The target is LYR motif-containing protein 9 from Digenea, or possibly one domain of it: MSTPRTPLGLYLYLLRKVRQLPPDVQEHYRHHIRQQFNSHADEDDAGRIQQIIHKAVDDMNWLLKKVRIEFTKNLF

The starting binder is an antibody Fv: VH: DVKLQESGGGSVKLGGSLKLSCVVSGFTFSDYAMSWVRQTPEKRLELVAVISHGGSNTYYPDNVKGRFTISRDNAENTLYLQMSSLKSEDTALYYCARRLPISGAYDYWGQGTSVTVSS VL: DIQLTQSPASLAVSLGQRATISCRASQSVDDRVFTYLHWYQHKPGQPPKLLIKYANQLESGVPARFSGSGSGTDFTLNIHPVEEEDTATYYCQHGYDASSTFGGGTKLEIK

Backbone model:
């Protein structure tokens, strides 16, 4: 799965990745995605847009790792 | 529809023991961590115990650790709380609650079962 | 353990006005992605009811007059306009770790 380079690409990337989360978390993360996109809706600086994309991808990968650890270690 | 039903409460003397049960339905029990949460006479809500979805991990706050044991039987859709060495401060309404993964919020609660510890 | 301090302990609000309830955590309840602060309504004779998850996300079926805000350590529950059925005790709770501490509660009365 290639790293997204555009806001639309990021949106589709995150929606695809969210399917790897537990069902209860999927609903809430989709809300989180919407809030994040709304909060940056007016951003038009190319460098800043790339920073936002990079951070969003890193945060999703971190979340997926956290979820995997919690379920494989039978945590709360 | 999700249902949680506690039972086993009652009056017990200081130092006594009591076992609470919570039968659940309407969801896949083995997918969720569960908690016992109690409401004290002062109307405070206190976590009593947490158990992971598979039953292998538990958490107890210091004031009940060593005296209370949370357990579950996933085949019977039942959560348990074994209470021992009961103290007056254990007098409370005990709720069974479903813990959401990641958020740690409690989205479904039972009606509660009352425990009174008297001298 | 993270402690949650609610204020005020009680308040009385006229019908139709705004009720504001504060919750302060002894340390941050955020991680990189989420804020693990939740709000509950507790009416006598009923179990607690989850109102808001993640500081500001209303649960299904919760009226839009309830709203939550805040991050890190300072959080607010707002009820506007307040209605008669809102008479209850309100609790914050964190799900940041297993300790899952509740605030001390805020009793709301409609005058």
């Amino acid at each position: 799965m290639s790293t997204p380079r555009t806001p639309l690409g990021l949106y589709l990337y995150l929606l695809r990745k969210v399917r790897q989360l537990p069902p209860d978390v999927q609903e809430h993360y989709r809300h989180h995605i919407r809030q994040q996109f709304n909060s940056h809706a007016d951003e038009d600086d190319a460098g800043r847009i790339q920073q936002i994309i990079h951070k969003a991808v890193d945060d999703m990968n971190w979340l997926l790792k956290k979820v995997r650890i919690e379920f494989t270690k039978n945590l709360f | 529809d999700v249902k949680l039903q506690e039972s086993g409460g009652g009056s017990v003397k200081l130092g006594g023991s009591l076992k609470l049960s919570c039968v659940v339905s309407g969801f896949t029990f083995s997918d969720y961590a569960m908690s016992w949460v109690r409401q004290t006479p002062e109307k405070r809500l206190e976590l009593v115990a947490v158990i992971s979805h598979g039953g292998s991990n538990t958490y107890y706050p210091d004031n009940v650790k060593g005296r209370f044991t949370i357990s579950r039987d996933n085949a019977e859709n039942t959560l348990y709380l074994q209470m021992s060495s009961l103290k007056s401060e254990d007098t409370a309404l005990y709720y069974c609650a479903r813990r959401l993964p990641i958020s740690g919020a409690y989205d479904y609660w039972g009606q509660g079962t009352s425990v009174t510890v008297s001298s | 353990d993270i402690q949650l301090t609610q204020s005020p302990a009680s308040l009385a609000v006229s019908l139709g006005q705004r009720a504001t309830i504060s919750c302060r955590a002894s340390q941050s309840v955020d991680d990189r992605v989420f804020t693990y602060l939740h709000w509950y309504q507790h009416k006598p004779g009923q179990p607690p009811k989850l109102l808001i998850k993640y500081a500001n996300q209303l649960e299904s079926g919760v009226p839009a007059r309830f709203s939550g805000s805040g991050s890190g350590t300072d959080f607010t529950l707002n009820i506007h306009p307040v209605e008669e059925e809102d008479t209850a005790t309100y609790y914050c709770q964190h799900g940041y770790d297993a300790s899952s501490t509740f605030g001390g509660g805020t009793k709301l009365e409609i005058k």

The site is largely helical and takes in target D24 to H32 and D59 to the terminal F76. Heavy-chain CDR-H2 meets the target's tail at K73, N74 and F76, while CDR-H3 reaches D24, V25 and V67. Light-chain CDR-L1 covers target Y29, W62 and L63 and forms salt bridges with D59 and K66. CDR-L2 lies against target H28.

All structures here are models, and every effect on binding is a prediction that no experiment has checked. Residues are numbered sequentially along each chain, without an antibody numbering scheme. Each round edits the template, meaning the best design so far.

## Round 1: heavy-chain 32 and 50

Heavy-chain Y32→K and V50→Y together score below the template, which stays as it is. Position 32, in CDR-H1, has no steady target contact as either residue. V50 in CDR-H2 rests against target F76, whereas the tyrosine only grazes target N74. Nearby, heavy-chain S52 and N57 lose hydrogen bonds to N74, and heavy-chain Y59 loses F76. The larger ring may crowd the target's tail, though the edits are not tested separately.

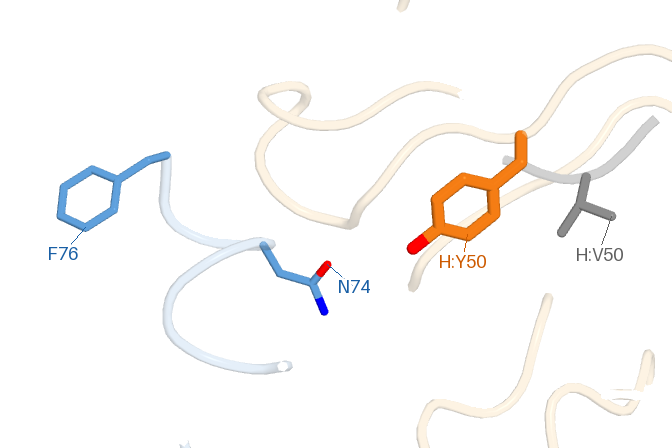
Heavy-chain V50→Y near target N74 and F76, with the old side chain in gray, the new one in orange and target residues in blue. Throughout, dashed lines are the polar contacts of just the one model drawn; only those that persist from model to model count as bonds in the text.

## Round 2: heavy-chain 51 and 59

With heavy-chain I51→V and Y59→W, the design scores about level with the template and is not kept. Both sit in CDR-H2. Position 51 only brushes target F76 before and after, and tryptophan lies against F76 as tyrosine does. Light-chain Y36 gains a hydrogen bond to target K66, while heavy-chain R99 loses contact with F76. The larger aromatic surface brings no evident benefit.

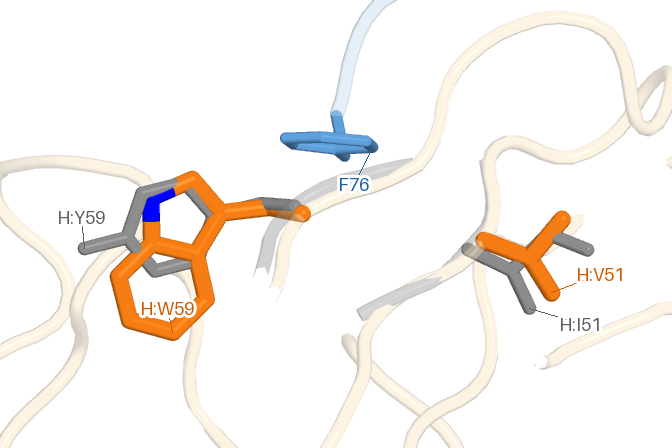
Heavy-chain Y59→W and I51→V beside target F76.

## Round 3: heavy-chain 57 and light-chain 32

Heavy-chain N57→D with light-chain R32→K scores far below the template, and both are discarded. N57 hydrogen-bonds to the backbone of target K73 and N74 and touches F76, but aspartate barely reaches this stretch. Aspartate lacks the amide that donates to backbone carbonyls, which may explain the loss. Heavy-chain S52 also gives up a hydrogen bond to N74, though it gains contact with L75. In CDR-L1, lysine keeps the arginine's salt bridge to target D59 and its contact with W62. The visible damage is thus in CDR-H2, but the lysine may contribute.

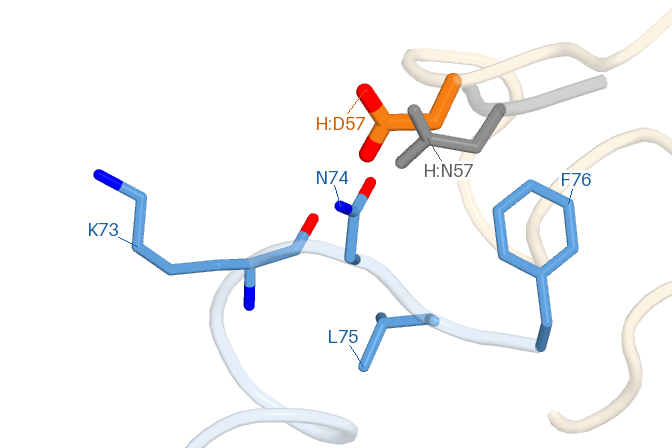
Heavy-chain N57→D with target K73, N74, L75 and F76.

## Round 4: heavy-chain 54 and 56, light-chain 32

The combination of heavy-chain G54→T, heavy-chain S56→Q and light-chain R32→W falls far below the template and is dropped. No reliable binding pose emerges, so only the old contacts can be read. The G54 backbone and S56 both hydrogen-bond to target N74, and R32 pairs with target D59, a salt bridge that tryptophan cannot make. Both ends of the interface change at once, and no single edit can be blamed.

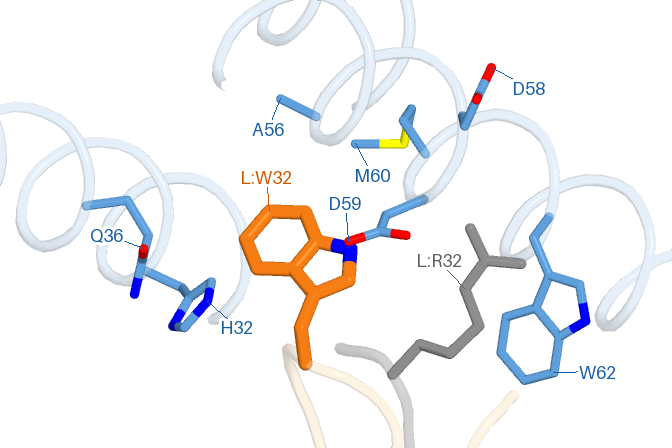
Light-chain R32→W with target H32, Q36, A56, D58, D59, M60 and W62.

## Round 5: light-chain 34

Light-chain F34→L scores above the template and replaces it. The phenylalanine in CDR-L1 contacts target V25, Y29 and L63, while the leucine only skims H28 and L63. Light-chain R32, meanwhile, gains a hydrogen bond to the backbone of target D58. The predicted improvement comes despite less direct contact at the edited position. Perhaps a smaller hydrophobic side chain lets the loop settle more comfortably against the helices.

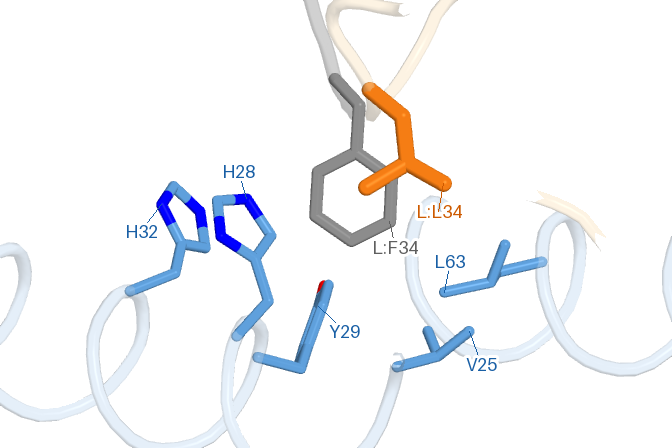
Light-chain F34→L among target V25, H28, Y29, H32 and L63.

## Round 6: heavy-chain 101 and 102

Heavy-chain P101→F and I102→L, both in CDR-H3, lift the design above the template and are carried forward. Proline touches only target P22, whereas phenylalanine also reaches E70, F71 and F76. Leucine keeps the isoleucine's contacts with target V25 and V67 and trades E70 for P22.

Light-chain V33 and L34 gain contact with target L63 and V25, respectively, and light-chain framework K53 hydrogen-bonds to the D24 backbone. Heavy-chain S52 and G54 lose hydrogen bonds to N74. Fuller coverage of a mostly nonpolar patch plausibly outweighs those losses, though the credit belongs to the pair.

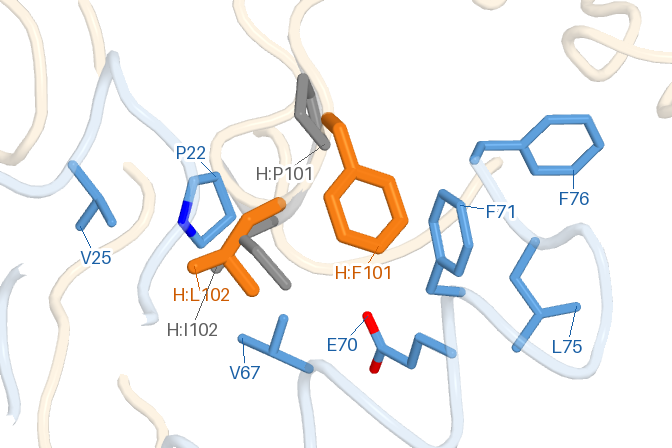
Heavy-chain I102→L and P101→F against target P22, V25, V67, E70, F71, L75 and F76.

## Round 7: heavy-chain 52

Heavy-chain S52→R scores about the same as the template, so serine stays. Both residues contact target N74 and F76. Arginine adds hydrogen bonds to the N74 side chain and the backbone of F71, N74 and L75. Its neighbor, heavy-chain H53, loses a hydrogen bond to N74 and gains contact with F71. The new bonds bring no net predicted gain, possibly because ordering and desolvating a long charged side chain has a cost.

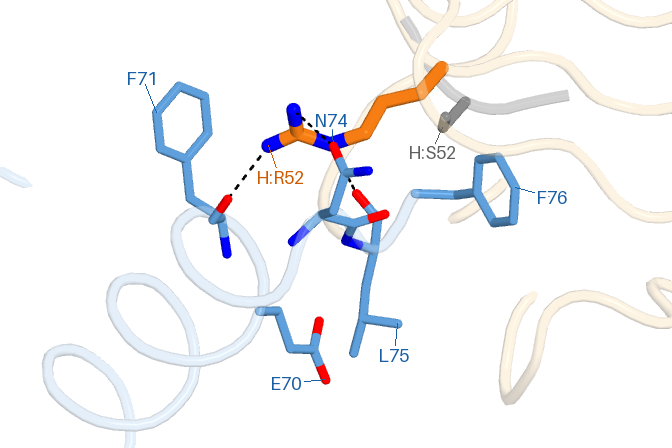
Heavy-chain S52→R with target E70, F71, N74, L75 and F76.

## Round 8: heavy-chain 54

Heavy-chain G54→R neither gains nor loses appreciably against the template and is set aside. The glycine has no steady target contact in this template, and arginine only grazes target N74. This part of CDR-H2 appears to have room for a large side chain.

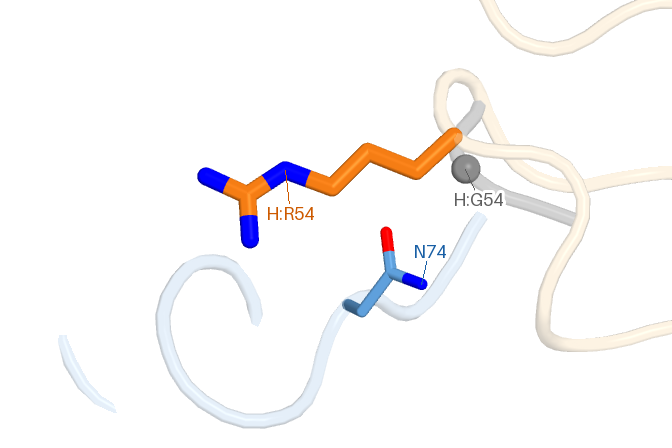
Heavy-chain G54→R near target N74.

## Round 9: heavy-chain 33 and light-chain 32

Heavy-chain A33→G plus light-chain R32→D scores far below the template, which is unchanged. The variant cannot be placed on the target with confidence. In the template, A33 of CDR-H1 has only marginal contact with target F76, while R32 engages D58, D59 and W62. Aspartate would put a negative charge beside acidic target residues, so repulsion is a likely cause. Added flexibility from the glycine could also matter.

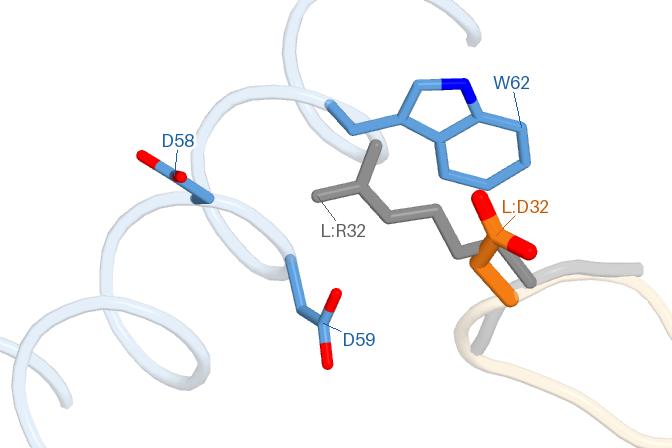
Light-chain R32→D, laid onto the template's pose, with target D58, D59 and W62.

## Round 10: light-chain 32

On its own, light-chain R32→F lands far below the template and is not adopted. The salt bridge to target D59, the hydrogen bond to the D58 backbone and the W62 contact all disappear. The pose shifts, and the ring lies among target Y29, H32, D59, M60 and L63. Light-chain D31 picks up Y29 and heavy-chain L102 picks up K66, but heavy-chain V50, S52 and Y59 all lose F76. This isolated edit suggests that the arginine helps position the whole Fv, a role that nonpolar contact does not replace.

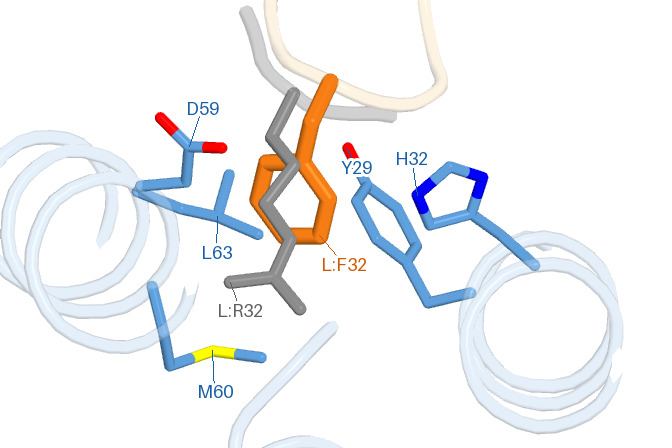
Light-chain R32→F, with the old binder laid onto the new pose, among target Y29, H32, D59, M60 and L63.

## Round 11: heavy-chain 102 and light-chain 32

A design carrying heavy-chain L102→D and light-chain R32→T scores far below the template and goes no further. Its modeled pose is too uncertain to interpret. L102 normally sits against target P22, V25 and V67, where aspartate would bring charge into a nonpolar patch flanked by acidic D24 and E70. Threonine is too short and lacks the charge to replace the arginine's salt bridge to target D59. Either edit could account for the drop.

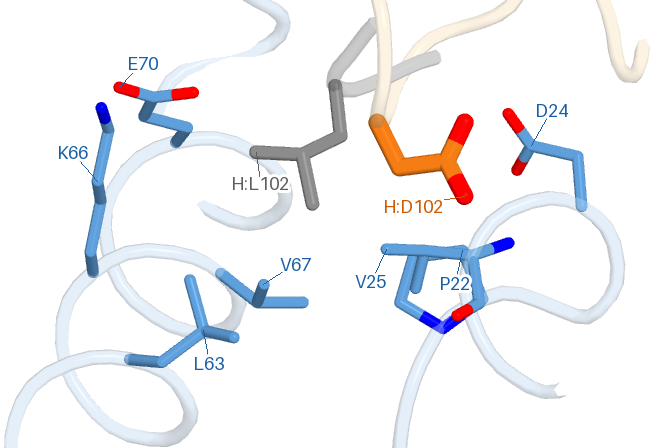
Heavy-chain L102→D, laid onto the template's pose, with target P22, D24, V25, L63, K66, V67 and E70.

## Round 12: heavy-chain 59

Heavy-chain Y59→N scores on a par with the template, which keeps its tyrosine. Asparagine still contacts target F76. Together with the tryptophan in round 2, this suggests that position 59 tolerates varied sizes and does not need an aromatic ring.

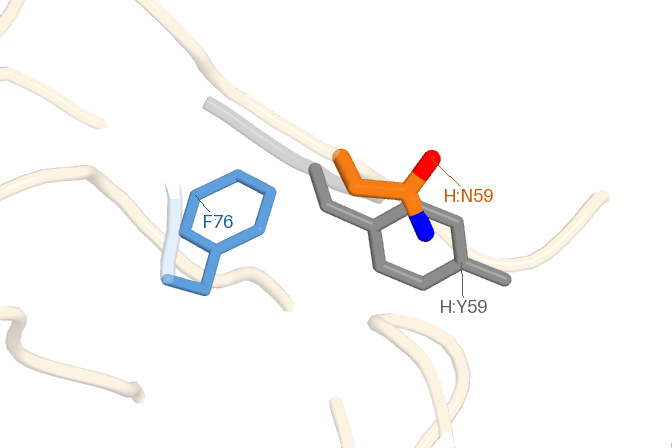
Heavy-chain Y59→N beside target F76.

## Round 13: heavy-chain 56 and light-chain 31

Heavy-chain S56→T and light-chain D31→G put the design far below the template, and neither is retained. Threonine preserves the serine's hydrogen bond to target N74. Glycine loses both the aspartate's salt bridge to target K66 and its contact with W62. Elsewhere, CDR-H2 rearranges its hydrogen bonds around F71 and N74, heavy-chain R99 loses F76, and heavy-chain F101 loses P22. The missing CDR-L1 salt bridge is the likelier cause, although that edit is not isolated.

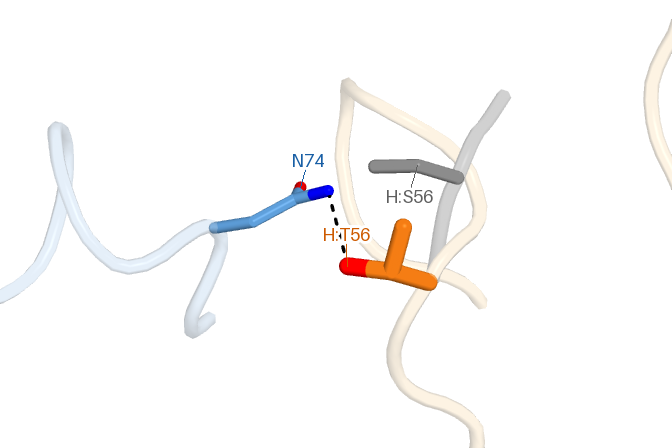
Heavy-chain S56→T next to target N74.

## Round 14: heavy-chain 53 and 54, light-chain 57

Heavy-chain H53→R, heavy-chain G54→R and light-chain Q57→T together score above the template and form the new one. H53 hydrogen-bonds to target N74, while R53 instead lies against F71 and bonds to its backbone. R54 contacts N74, where glycine has no steady partner. In CDR-L2, the shorter threonine stays against target H28 and moves its hydrogen bond from E27 to H28. Heavy-chain S103 gains a backbone hydrogen bond to target D24, and light-chain V33 loses L63.

G54→R alone makes little difference in round 8, so the gain probably depends on the other edits or on the combination.

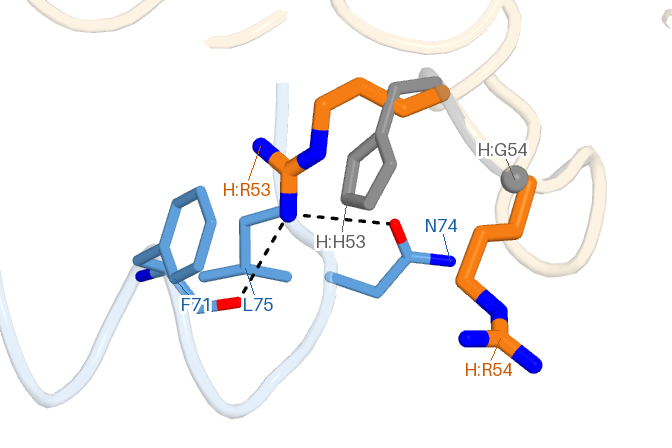
Heavy-chain H53→R and G54→R with target F71, N74 and L75.

## Round 15: light-chain 31

Light-chain D31→E scores below the template, so aspartate remains. Glutamate keeps the W62 contact and the salt bridge to target K66, and also lies against that lysine. Light-chain R32 gains a salt bridge to D58, among other new contacts. However, heavy-chain N57 loses its hydrogen bond to the K73 backbone, heavy-chain L100 loses D24, and heavy-chain F101 loses F76. The longer side chain may nudge the Fv enough to loosen the heavy chain's fit.

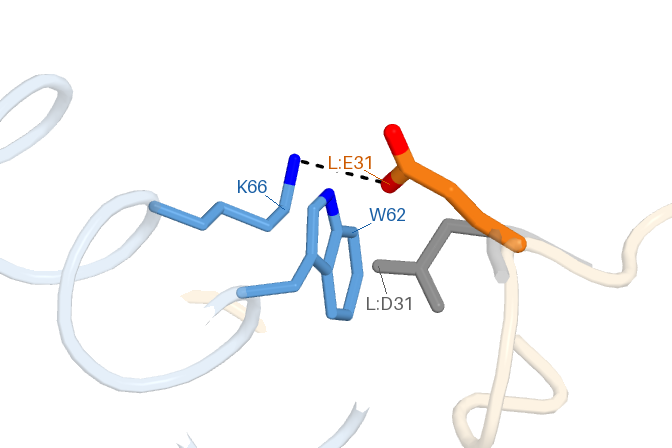
Light-chain D31→E with target W62 and K66.

## Round 16: heavy-chain 52 and light-chain 95

Pairing heavy-chain S52→R with light-chain G95→S scores above the template, and both are kept. Like the serine in this template, R52 hydrogen-bonds to target N74 and contacts F76. Position 95, in CDR-L3, has no steady target contact before or after. The clearer change is at heavy-chain R53, which leaves F71 for N74 and L75 and pairs its backbone with that of N74. Heavy-chain V50 loses F76.

S52→R is about neutral in round 7, so its new arginine neighbors or an indirect effect of S95 may matter. The contacts do not settle which.

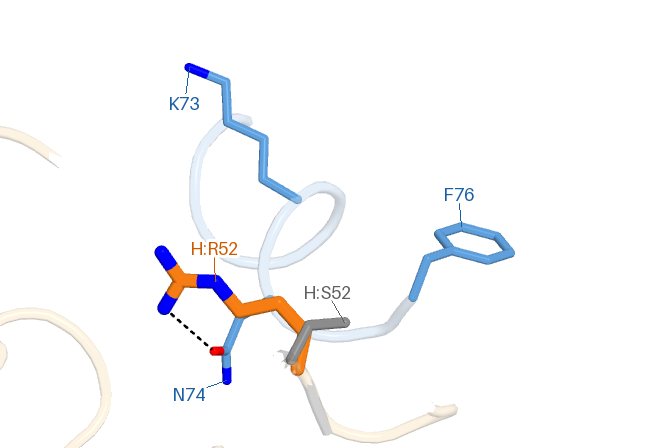
Heavy-chain S52→R with target K73, N74 and F76.

## The resulting design

The round 16 design is the best overall and scores far above the start, with a confidently predicted interface. It carries heavy-chain S52→R, H53→R, G54→R, P101→F and I102→L, and light-chain F34→L, Q57→T and G95→S.

Its sequence is: VH: DVKLQESGGGSVKLGGSLKLSCVVSGFTFSDYAMSWVRQTPEKRLELVAVIRRRGSNTYYPDNVKGRFTISRDNAENTLYLQMSSLKSEDTALYYCARRLFLSGAYDYWGQGTSVTVSS VL: DIQLTQSPASLAVSLGQRATISCRASQSVDDRVLTYLHWYQHKPGQPPKLLIKYANTLESGVPARFSGSGSGTDFTLNIHPVEEEDTATYYCQHSYDASSTFGGGTKLEIK

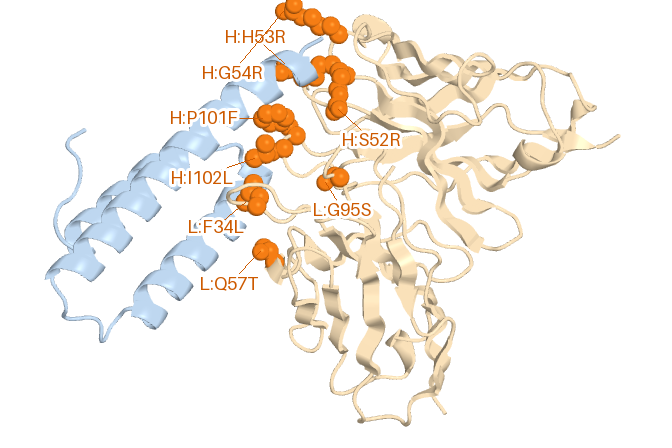
The final complex, with the target in pale blue, the binder in pale orange and side chains that differ from the start as orange spheres.

## What this target wants

At target D59, W62 and K66, the predictions favor a charged pair in CDR-L1: light-chain R32 for D59 and light-chain D31 for K66. Every design lacking R32 scores far below its template, though only phenylalanine is tested alone. At position 31, even glutamate does less well than aspartate.

At target P22, V25, L63, V67 and F71, they favor hydrophobic side chains of suitable size: heavy-chain F101 and L102 together, and leucine over phenylalanine at light-chain 34. Along the edge, light-chain T57 and Y54 meet target H28, and heavy-chain S103 and light-chain K53 hydrogen-bond to D24.

At the target's tail, K73 to F76, they favor a CDR-H2 that offers hydrogen bonds. The best design has arginines at heavy-chain 52 to 54, an amide at 57, and backbone pairing from 53 to 57. The arginines help only in combinations of edits, and heavy-chain 59 is permissive.

The main things to avoid are removing or lengthening the CDR-L1 charges as tested here and, on the weaker evidence of paired edits, aspartate at heavy-chain 57 or 102 and a bulky ring at heavy-chain 50. Extra contacts alone do not reliably improve predicted binding, so the favored designs keep both the CDR-L1 salt bridges and the hold on the target's tail.